User: The target is a putative plasmid maintenance system antidote protein of the XRE family from Pantoea, possibly just one domain of it: MLSVTIMKNSGVFMDGRTSPGQFLAYLMAEQDISVELFCRLAGLDNAAVWSLLSDQLPVTQEVADRLGKVFHSPGFWLIRQAMWELKQPAADDLRD
The starting binder is an antibody Fv: VH: EVTLKESGPALVKPTQTLTLTCTFSGFPISPDNGDAGWIRQPPGKALEWLANIYPFDLKSYNPSLKNRLTISKDTSKNQVVLTMTNMDPVDTATYYCARLWRGTPVVWGQGTMVTVSS VL: DIQMTQSPSSLSASVGDRVTITCLASEDISNKLAWYQQKPGKAPKLLIYAADKLLSGVPSRFSGSGSGTDYTLTISSLQPEDFATYYCQQHHGESFTFGGGTKVEIK

Predicted structure:
């Protein structure tokens, strides 16, 4: 099992730009939940969970319902997705 | 401008452990940012993915090499580190690091050639 | 593990030709596919991400298409500077897989 290091003093919660995937990774690391276990708890397949964790899968109603079974509520995840969409950088920004 | 630079030994003997570093310039990496991967290419051959690191130290490895690989971030040095154990002459390759965006290697380092021989 | 079958392994074409390179995935990868150009002695460069999105600064003669398991890179009018090896790469799920590469030679 891969360990996830949590950096409480890094300011991760004060960023204001944390994606749903980044926040999911944080929650899983804090609770020591592996991807394999999260797949079972949420009823999501492996590819979907990895896609969420890498910001490749938007949080739709169905995804939010699955996430909310494990952490917080479906509404929480829908709100985080909406806030993230307002602030996303473009792919070209990573080059420059 | 974000750039990546690989560094490590040019020559490694069989059975030794290889340690490579990828230094980010122009972008401070953090626990929730600086997603990176390592890819290698034997001379004249195709690209082969090795490992990725994601937010909060989440990691993935090429299944055929998983027991030999360790990837980590060192945010204090702005580096991503790859360790590969039990090197063999077939592991001779150019090793690249790359910055990931939504699972896509967007920025690549220049690569570093590692030769494994007696 | 998702296998990527890239074809052809090499081709030779004249300046101005339309060139098509294909990648077949062993399962649906939901457009999570990138195309790279690599010139001898250089690192790969991203051309196309998300199957069909052209990176800024890449000439418009390059295009990507496809969905599901079948993906295509097209060069609409081959130029001398397009001599290179091209790779596809899937990033669906936990593992990445590169195609075997296509070497494009200019006649």
């Amino acid at each position: 099992m891969l360990s996830v290091t949590i950096m409480k003093n890094s300011g991760v919660f004060m960023d204001g730009r944390t994606s749903p995937g980044q926040f999911l990774a944080y929650l899983m690391a804090e609770q020591d939940i592996s991807v394999e276990l999260f797949c079972r708890l949420a009823g999501l397949d492996n590819a979907a969970v990895w896609s969420l964790l890498s910001d490749q899968l938007p949080v739709t109603q169905e995804v939010a319902d699955r996430l909310g079974k494990v952490f917080h509520s479906p509404g929480f995840w829908l709100i985080r997705q909406a806030m993230w969409e307002l602030k996303q950088p473009a792919a070209d920004d990573l080059r420059d | 401008e974000v750039t990546l630079k690989e560094s490590g030994p040019a020559l490694v003997k069989p059975t030794q452990t290889l340690t490579l570093t990828c230094t980010f310039s122009g972008f401070p990496i953090s626990p929730d940012n600086g997603d990176a991967g390592w890819i290698r290419q034997p001379p004249g051959k195709a690209l082969e993915w090795l490992a990725n690191i994601y937010p909060f130290d989440l990691k993935s490895y090429n299944p055929s090499l998983k027991n030999r690989l360790t990837i980590s971030k060192d945010t204090s040095k702005n580096q991503v580190v790859l360790t590969m154990t039990n090197m063999d002459p077939v592991d001779t390759a150019t090793y690249y690091c790359a910055r990931l965006w939504r699972g896509t290697p967007v920025v690549w380092g220049q690569g570093t050639m590692v030769t494994v021989s007696s | 593990d998702i296998q990527m079958t890239q074809s052809p392994s090499s081709l030779s074409a004249s300046v101005g030709d339309r060139v098509t390179i294909t990648c077949l995935a062993s399962e649906d990868i939901s457009n999570k596919l990138a195309w790279y150009q690599q010139k001898p002695g250089k690192a790969p460069k991203l051309l196309i991400y998300a199957a069909d999105k052209l990176l800024s600064g890449v000439p418009s003669r390059f295009s990507g298409s496809g969905s599901g398991t079948d993906y295509t890179l097209t060069i609409s009018s081959l130029q001398p500077e397009d001599f290179a090896t091209y790779y596809c790469q899937q990033h669906h799920g936990e593992s990445f897989t590169f195609g075997g590469g296509t070497k494009v030679e200019i006649k």
Where do they meet?

Model: All structures and binding outcomes here are computed, not measured. Numbering is sequential along each chain; H: and L: mark the binder's heavy and light chains, and unprefixed residues are the target's.

The site is mostly helical. CDR-H2 covers Ala25, Tyr26, Trp50 and Leu53, while CDR-H3 reaches the loop residue Asp55 and the stretch from Gln88 to Arg95. The light chain's contacts include Ala47, Trp50, Ser51, Gln56 and Asp92.

User: Does H:P31Q with H:K59L give stronger binding than the starting design?

Model: No, predicted binding weakens. Position H:31 has no steady target contact in either form, and H:59 only grazes Trp50. Elsewhere, H:Arg99 loses its packing and hydrogen bond with Leu94. That indirect loss may explain the drop, but it cannot be assigned to either replacement. Neither is kept.

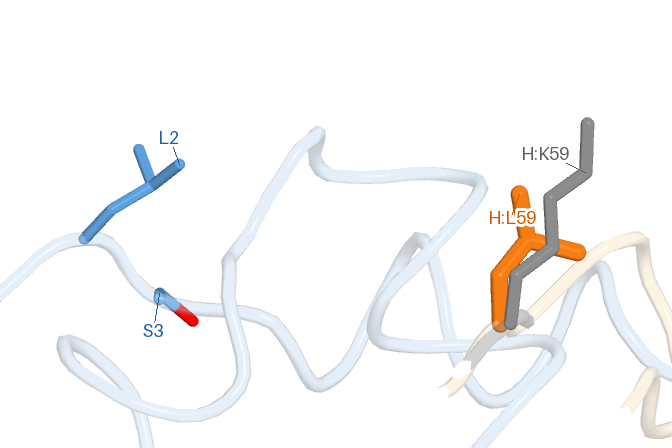
H:K59L is shown with the old side chain in gray, the new one in orange, and target Leu2 and Ser3 in blue. Each close-up shows one of several predicted models, with close polar atoms joined by dashes; the text counts only contacts that most of the models share.

User: Gain, loss or no change from H:D32Y with H:G34L?

Model: A predicted gain, making this the best design so far. In CDR-H1, H:Asp32 makes a backbone hydrogen bond to Gln22, whereas the tyrosine lies against Met7 and Val12, nonpolar partners for its ring. Position H:34 makes no steady contact, though replacing glycine could restrict the loop's shape. Either replacement could be responsible, and both carry forward.

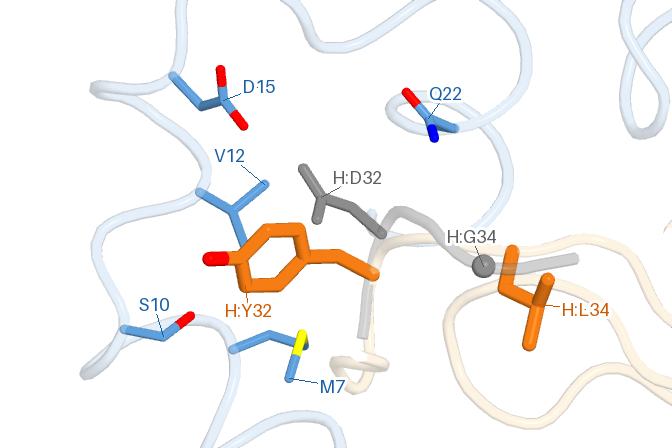
H:D32Y and H:G34L are shown with target Met7, Val12 and Gln22.

User: Would an L:H92M candidate bind better or worse than the best design so far?

Model: Neither; it is predicted to bind about the same. Methionine rests against Ala47 as the CDR-L3 histidine does, suggesting that either can cover this small side chain. H-bonding between L:Lys32 and Ser51 disappears without an evident cost. The histidine stays.

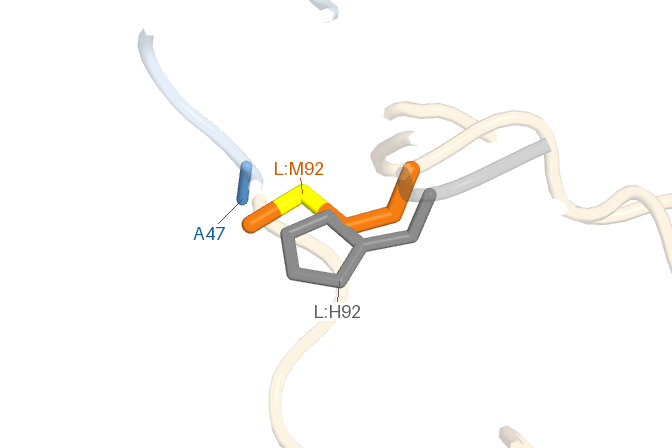
L:H92M is shown with target Ala47.

User: Say whether H:P105M raises binding.

Model: It does in the prediction, and the replacement is kept. Neither residue at this CDR-H3 position touches the target steadily, but the framework residue H:Val2 gains a backbone-to-backbone hydrogen bond with Arg95. Removing proline's constraint may let the loop and its neighbors settle differently.

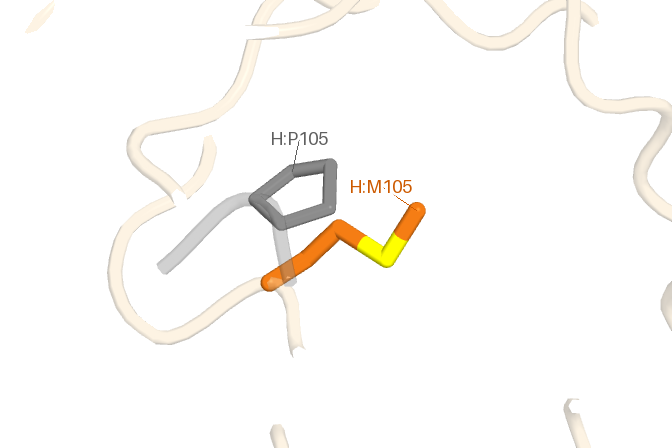
H:P105M is shown with no target residue near enough to draw.

User: H:P31I with H:P55Q would impair recognition of the target. True?

Model: True, recognition is predicted to suffer. H:Pro55 only brushes Gln22 and Ala25, while glutamine packs against Gln22 and hydrogen-bonds to it. However, isoleucine loses the contact that H:Pro31 now makes with Leu2, and the bond between H:Val2 and Arg95 goes too. The prolines may help shape their loops, though their roles are not separated here. Both stay.

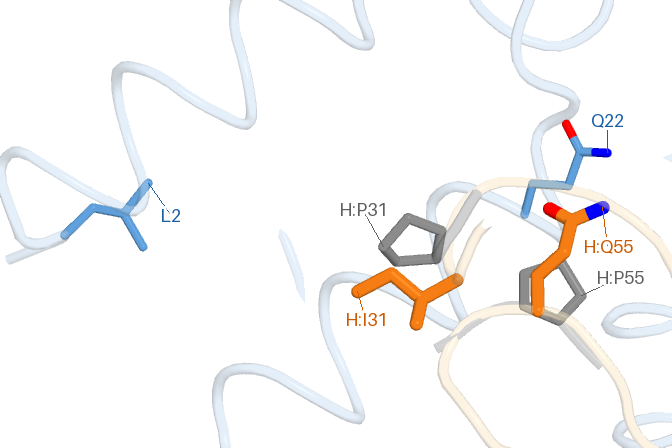
H:P55Q and H:P31I are shown with target Leu2 and Gln22.

User: Could H:R102S give the binder a tighter hold?

Model: No, the predicted hold is far looser. H:Arg102 in CDR-H3 lies against Asp55 and hydrogen-bonds to Gln88. Serine bonds to the Asp55 backbone instead, and H:Val2 loses its bond to Arg95. A long, positive side chain probably suits this acidic spot, and the arginine is retained.

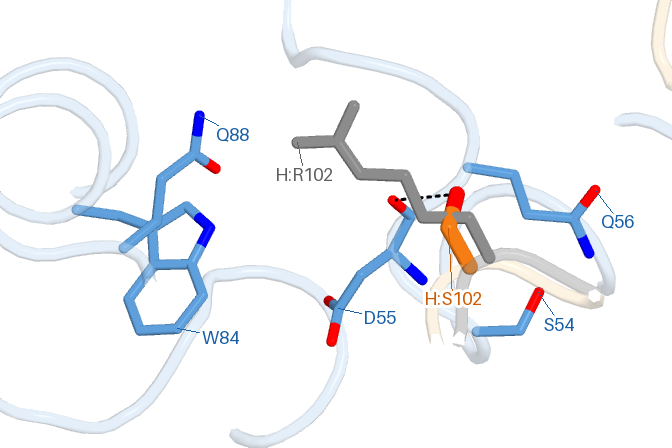
H:R102S is shown with target Asp55, Gln56 and Gln88.

User: Does H:R102Y bring stronger binding than the best design so far?

Model: No, computed binding weakens sharply, so it is dropped. Tyrosine preserves both the Asp55 packing and the Gln88 hydrogen bond, and L:Glu94 even gains a bond to Trp50. The contacts alone do not explain the loss. Serine and tyrosine both lack arginine's positive charge, which suggests that charge matters here.

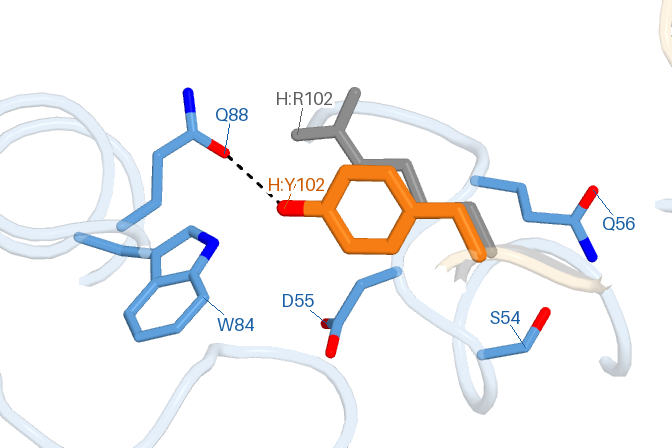
H:R102Y is shown with target Asp55, Trp84 and Gln88.

User: Is H:Y54W with L:E94I a gain, a loss or no change?

Model: A large predicted loss, and neither is kept. Both positions still touch Trp50, and the bulkier H:Trp54 also reaches Ser54. But H:Ser60 loses contact with Trp50, and the hydrogen bonds from H:Val2 to Arg95 and L:Ser56 to Asp92 disappear. The fit around Trp50 may be disturbed, though this pair alone cannot show by which replacement.

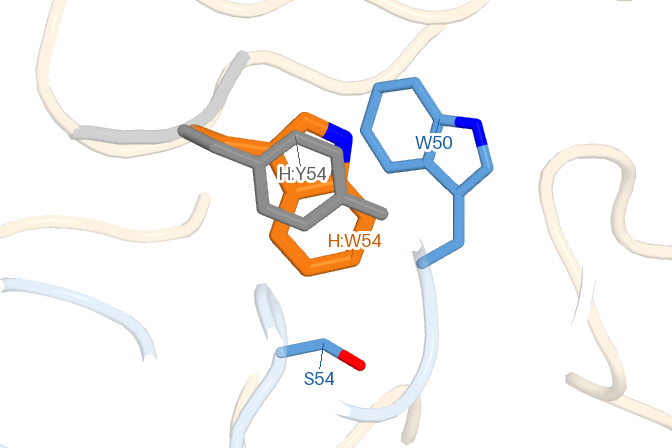
H:Y54W is shown with target Trp50 and Ser54.

User: Suppose I order the candidate with H:W101F and H:G103Q. Should I expect better or worse binding?

Model: Neither; expected binding is about the same. Phenylalanine keeps tryptophan's nonpolar contacts with Ala91 and Leu94 and adds Ala90. Where glycine only skims Gln56, glutamine hydrogen-bonds to it and meets Ser54. Meanwhile, L:His91 loses its backbone bond to Gln56, so gains and losses may cancel. The pair is not carried forward.

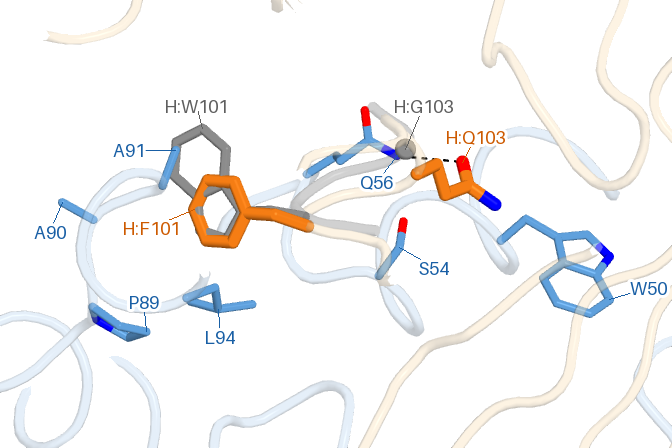
H:W101F and H:G103Q are shown with target Ser54, Gln56, Ala90, Ala91 and Leu94.

User: Tell me whether H:R102Y with L:G93K raises binding.

Model: It doesn't; predicted binding falls steeply. Beforehand, H:Arg102 engages Asp55 and Gln88, and L:Gly93 lightly touches Ala47 and Trp50. The candidate cannot be placed reliably on the target, so its contacts are unknown. H:R102Y is very costly alone, and this lysine does not rescue it. Both are discarded.

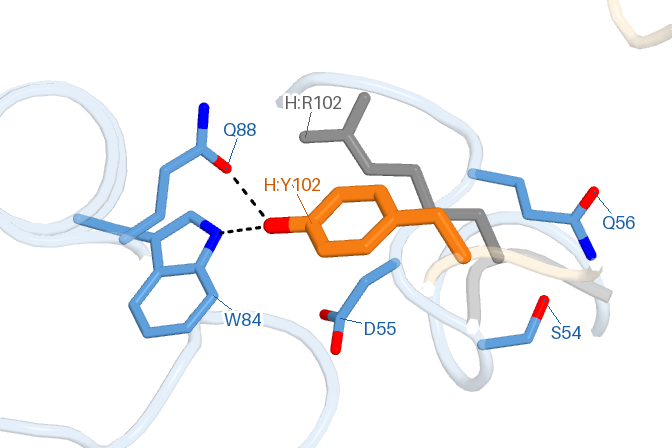
H:R102Y is shown with target Ser54, Asp55 and Gln88.

User: H:P28R with H:Y32D would impair recognition. Is that true?

Model: Not true; modelled recognition stays steady. Position H:28 has no lasting contact either way. Restoring aspartate at H:32 gives up packing with Met7 and Val12 and a backbone bond to Gln22, leaving a faint touch on Asn9. Unless the arginine compensates, the tyrosine seems dispensable in this background. The best design so far is unchanged.

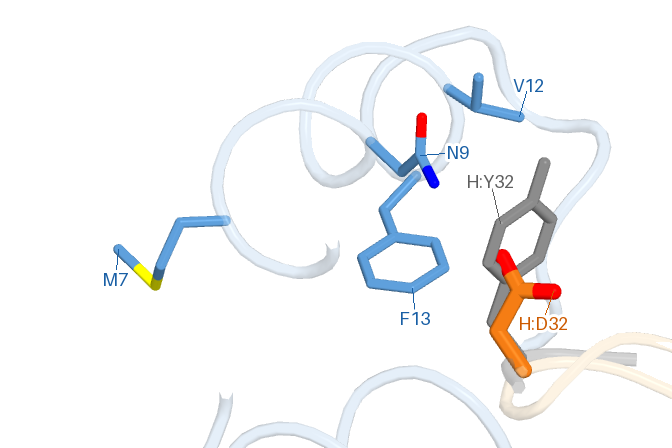
H:Y32D is shown with target Met7, Asn9, Val12 and Phe13.

User: Could H:D35L with H:F56R tighten the hold?

Model: No, a much looser hold is predicted, and neither is adopted. H:Asp35 scarcely reaches Ser54, but H:Phe56 sits against Met7, Phe13, Ala25 and Tyr26. Putting a charge into that hydrophobic patch is a plausible cause. Still, the candidate's placement is too uncertain to read new contacts, and H:D35L may contribute.

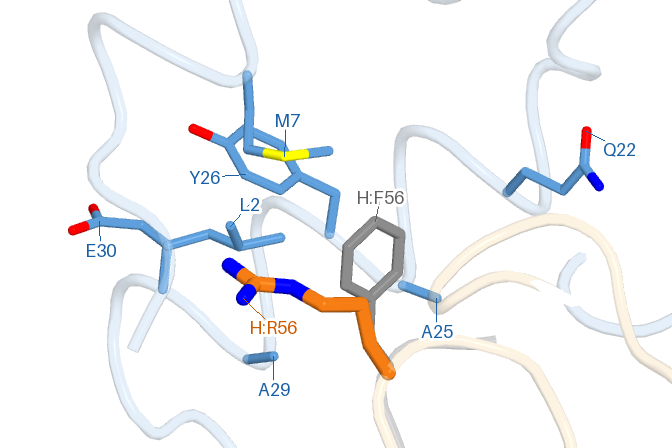
H:F56R is laid onto the earlier design's pose, with target Met7, Ala25, Tyr26 and Ala29.

User: Does L:E94I alone strengthen binding?

Model: No, predicted binding is far weaker, so glutamate stays. Isoleucine still meets Trp50, but H:Ser60 loses Trp50 and L:His92 loses Ala47. A branched, nonpolar side chain may fit this region less well than flexible, charged glutamate. This replacement could account for the earlier loss alongside H:Y54W, whose own effect remains unknown.

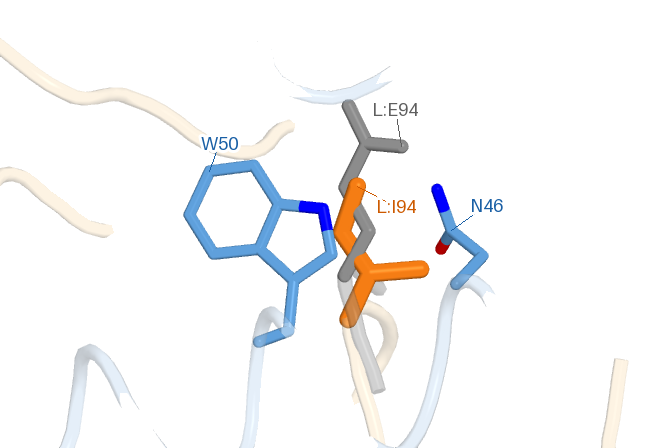
L:E94I is shown with target Asn46 and Trp50.

User: Gain, loss or no change from L:H91S?

Model: A computed gain, and this becomes the best design so far. Serine gives up histidine's packing against Gln56 but preserves the hydrogen bonding, including through the backbone. H:Val106 also gains contact with Leu94. A smaller polar residue may satisfy Gln56 while leaving CDR-H3 room to settle.

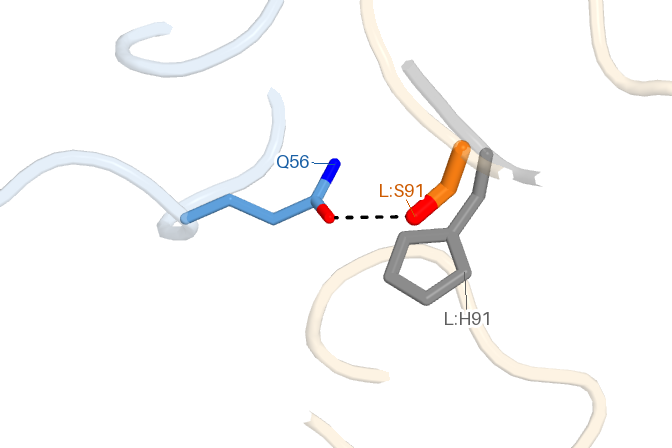
L:H91S is shown with target Gln56.

User: Would an L:F96L candidate bind better or worse?

Model: Neither; the prediction is about level. This CDR-L3 position makes no steady target contact as phenylalanine or leucine, which may be why the swap is tolerated. H:Tyr32 picks up contact with Val12 without a clear benefit, and phenylalanine stays.

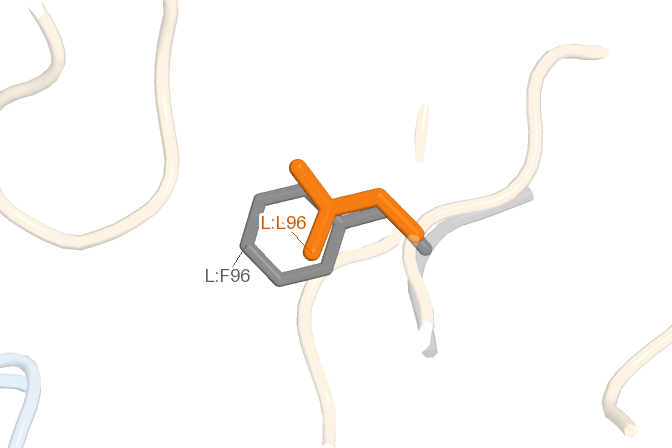
L:F96L is shown with no target residue close enough to include.

User: Which design is best overall?

Model: The one carrying H:D32Y, H:G34L, H:P105M and L:H91S. It is predicted to bind far better than the start, and its interface is modelled with confidence. Its sequence is: VH: EVTLKESGPALVKPTQTLTLTCTFSGFPISPYNLDAGWIRQPPGKALEWLANIYPFDLKSYNPSLKNRLTISKDTSKNQVVLTMTNMDPVDTATYYCARLWRGTMVVWGQGTMVTVSS VL: DIQMTQSPSSLSASVGDRVTITCLASEDISNKLAWYQQKPGKAPKLLIYAADKLLSGVPSRFSGSGSGTDYTLTISSLQPEDFATYYCQQSHGESFTFGGGTKVEIK

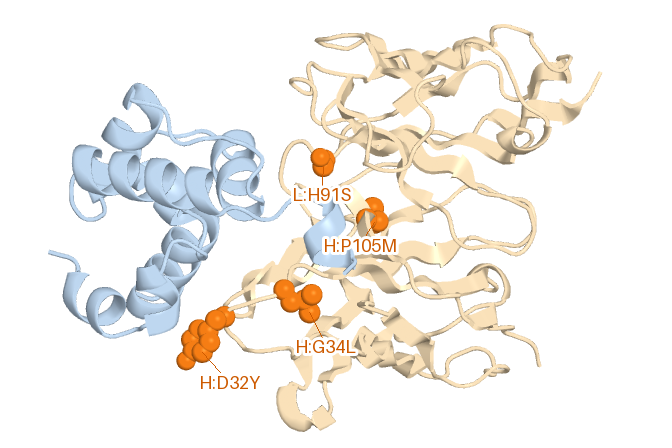
The final complex is shown with the target in pale blue, the binder in pale orange, and side chains that differ from the start as orange spheres.

User: What does this target want from a binder?

Model: The predictions favor arginine at H:102 beside Asp55 and Gln88, glutamate at L:94 against Trp50, and a small hydrogen-bonding residue at L:91 facing Gln56. The favored design also covers nonpolar surfaces: H:Phe56 lies on the patch around Phe13 and Tyr26, H:Tyr54 and H:Leu58 on Trp50, and an aromatic ring at H:101 on Ala91 and Leu94. H:Arg99, H:Val106 and H:Val2 help hold the Leu94 and Arg95 segment.

Away from direct contact, the predictions favor methionine over proline at H:105. They also favor H:Tyr32 and H:Leu34 as a pair, although the tyrosine may be unnecessary. They argue against serine or tyrosine at H:102 and isoleucine at L:94. With less certainty about the individual cause, they also disfavor replacing H:Pro31 or putting a charge at H:56. Extra contacts alone do not reliably improve predicted binding; charge and loop shape appear to matter too.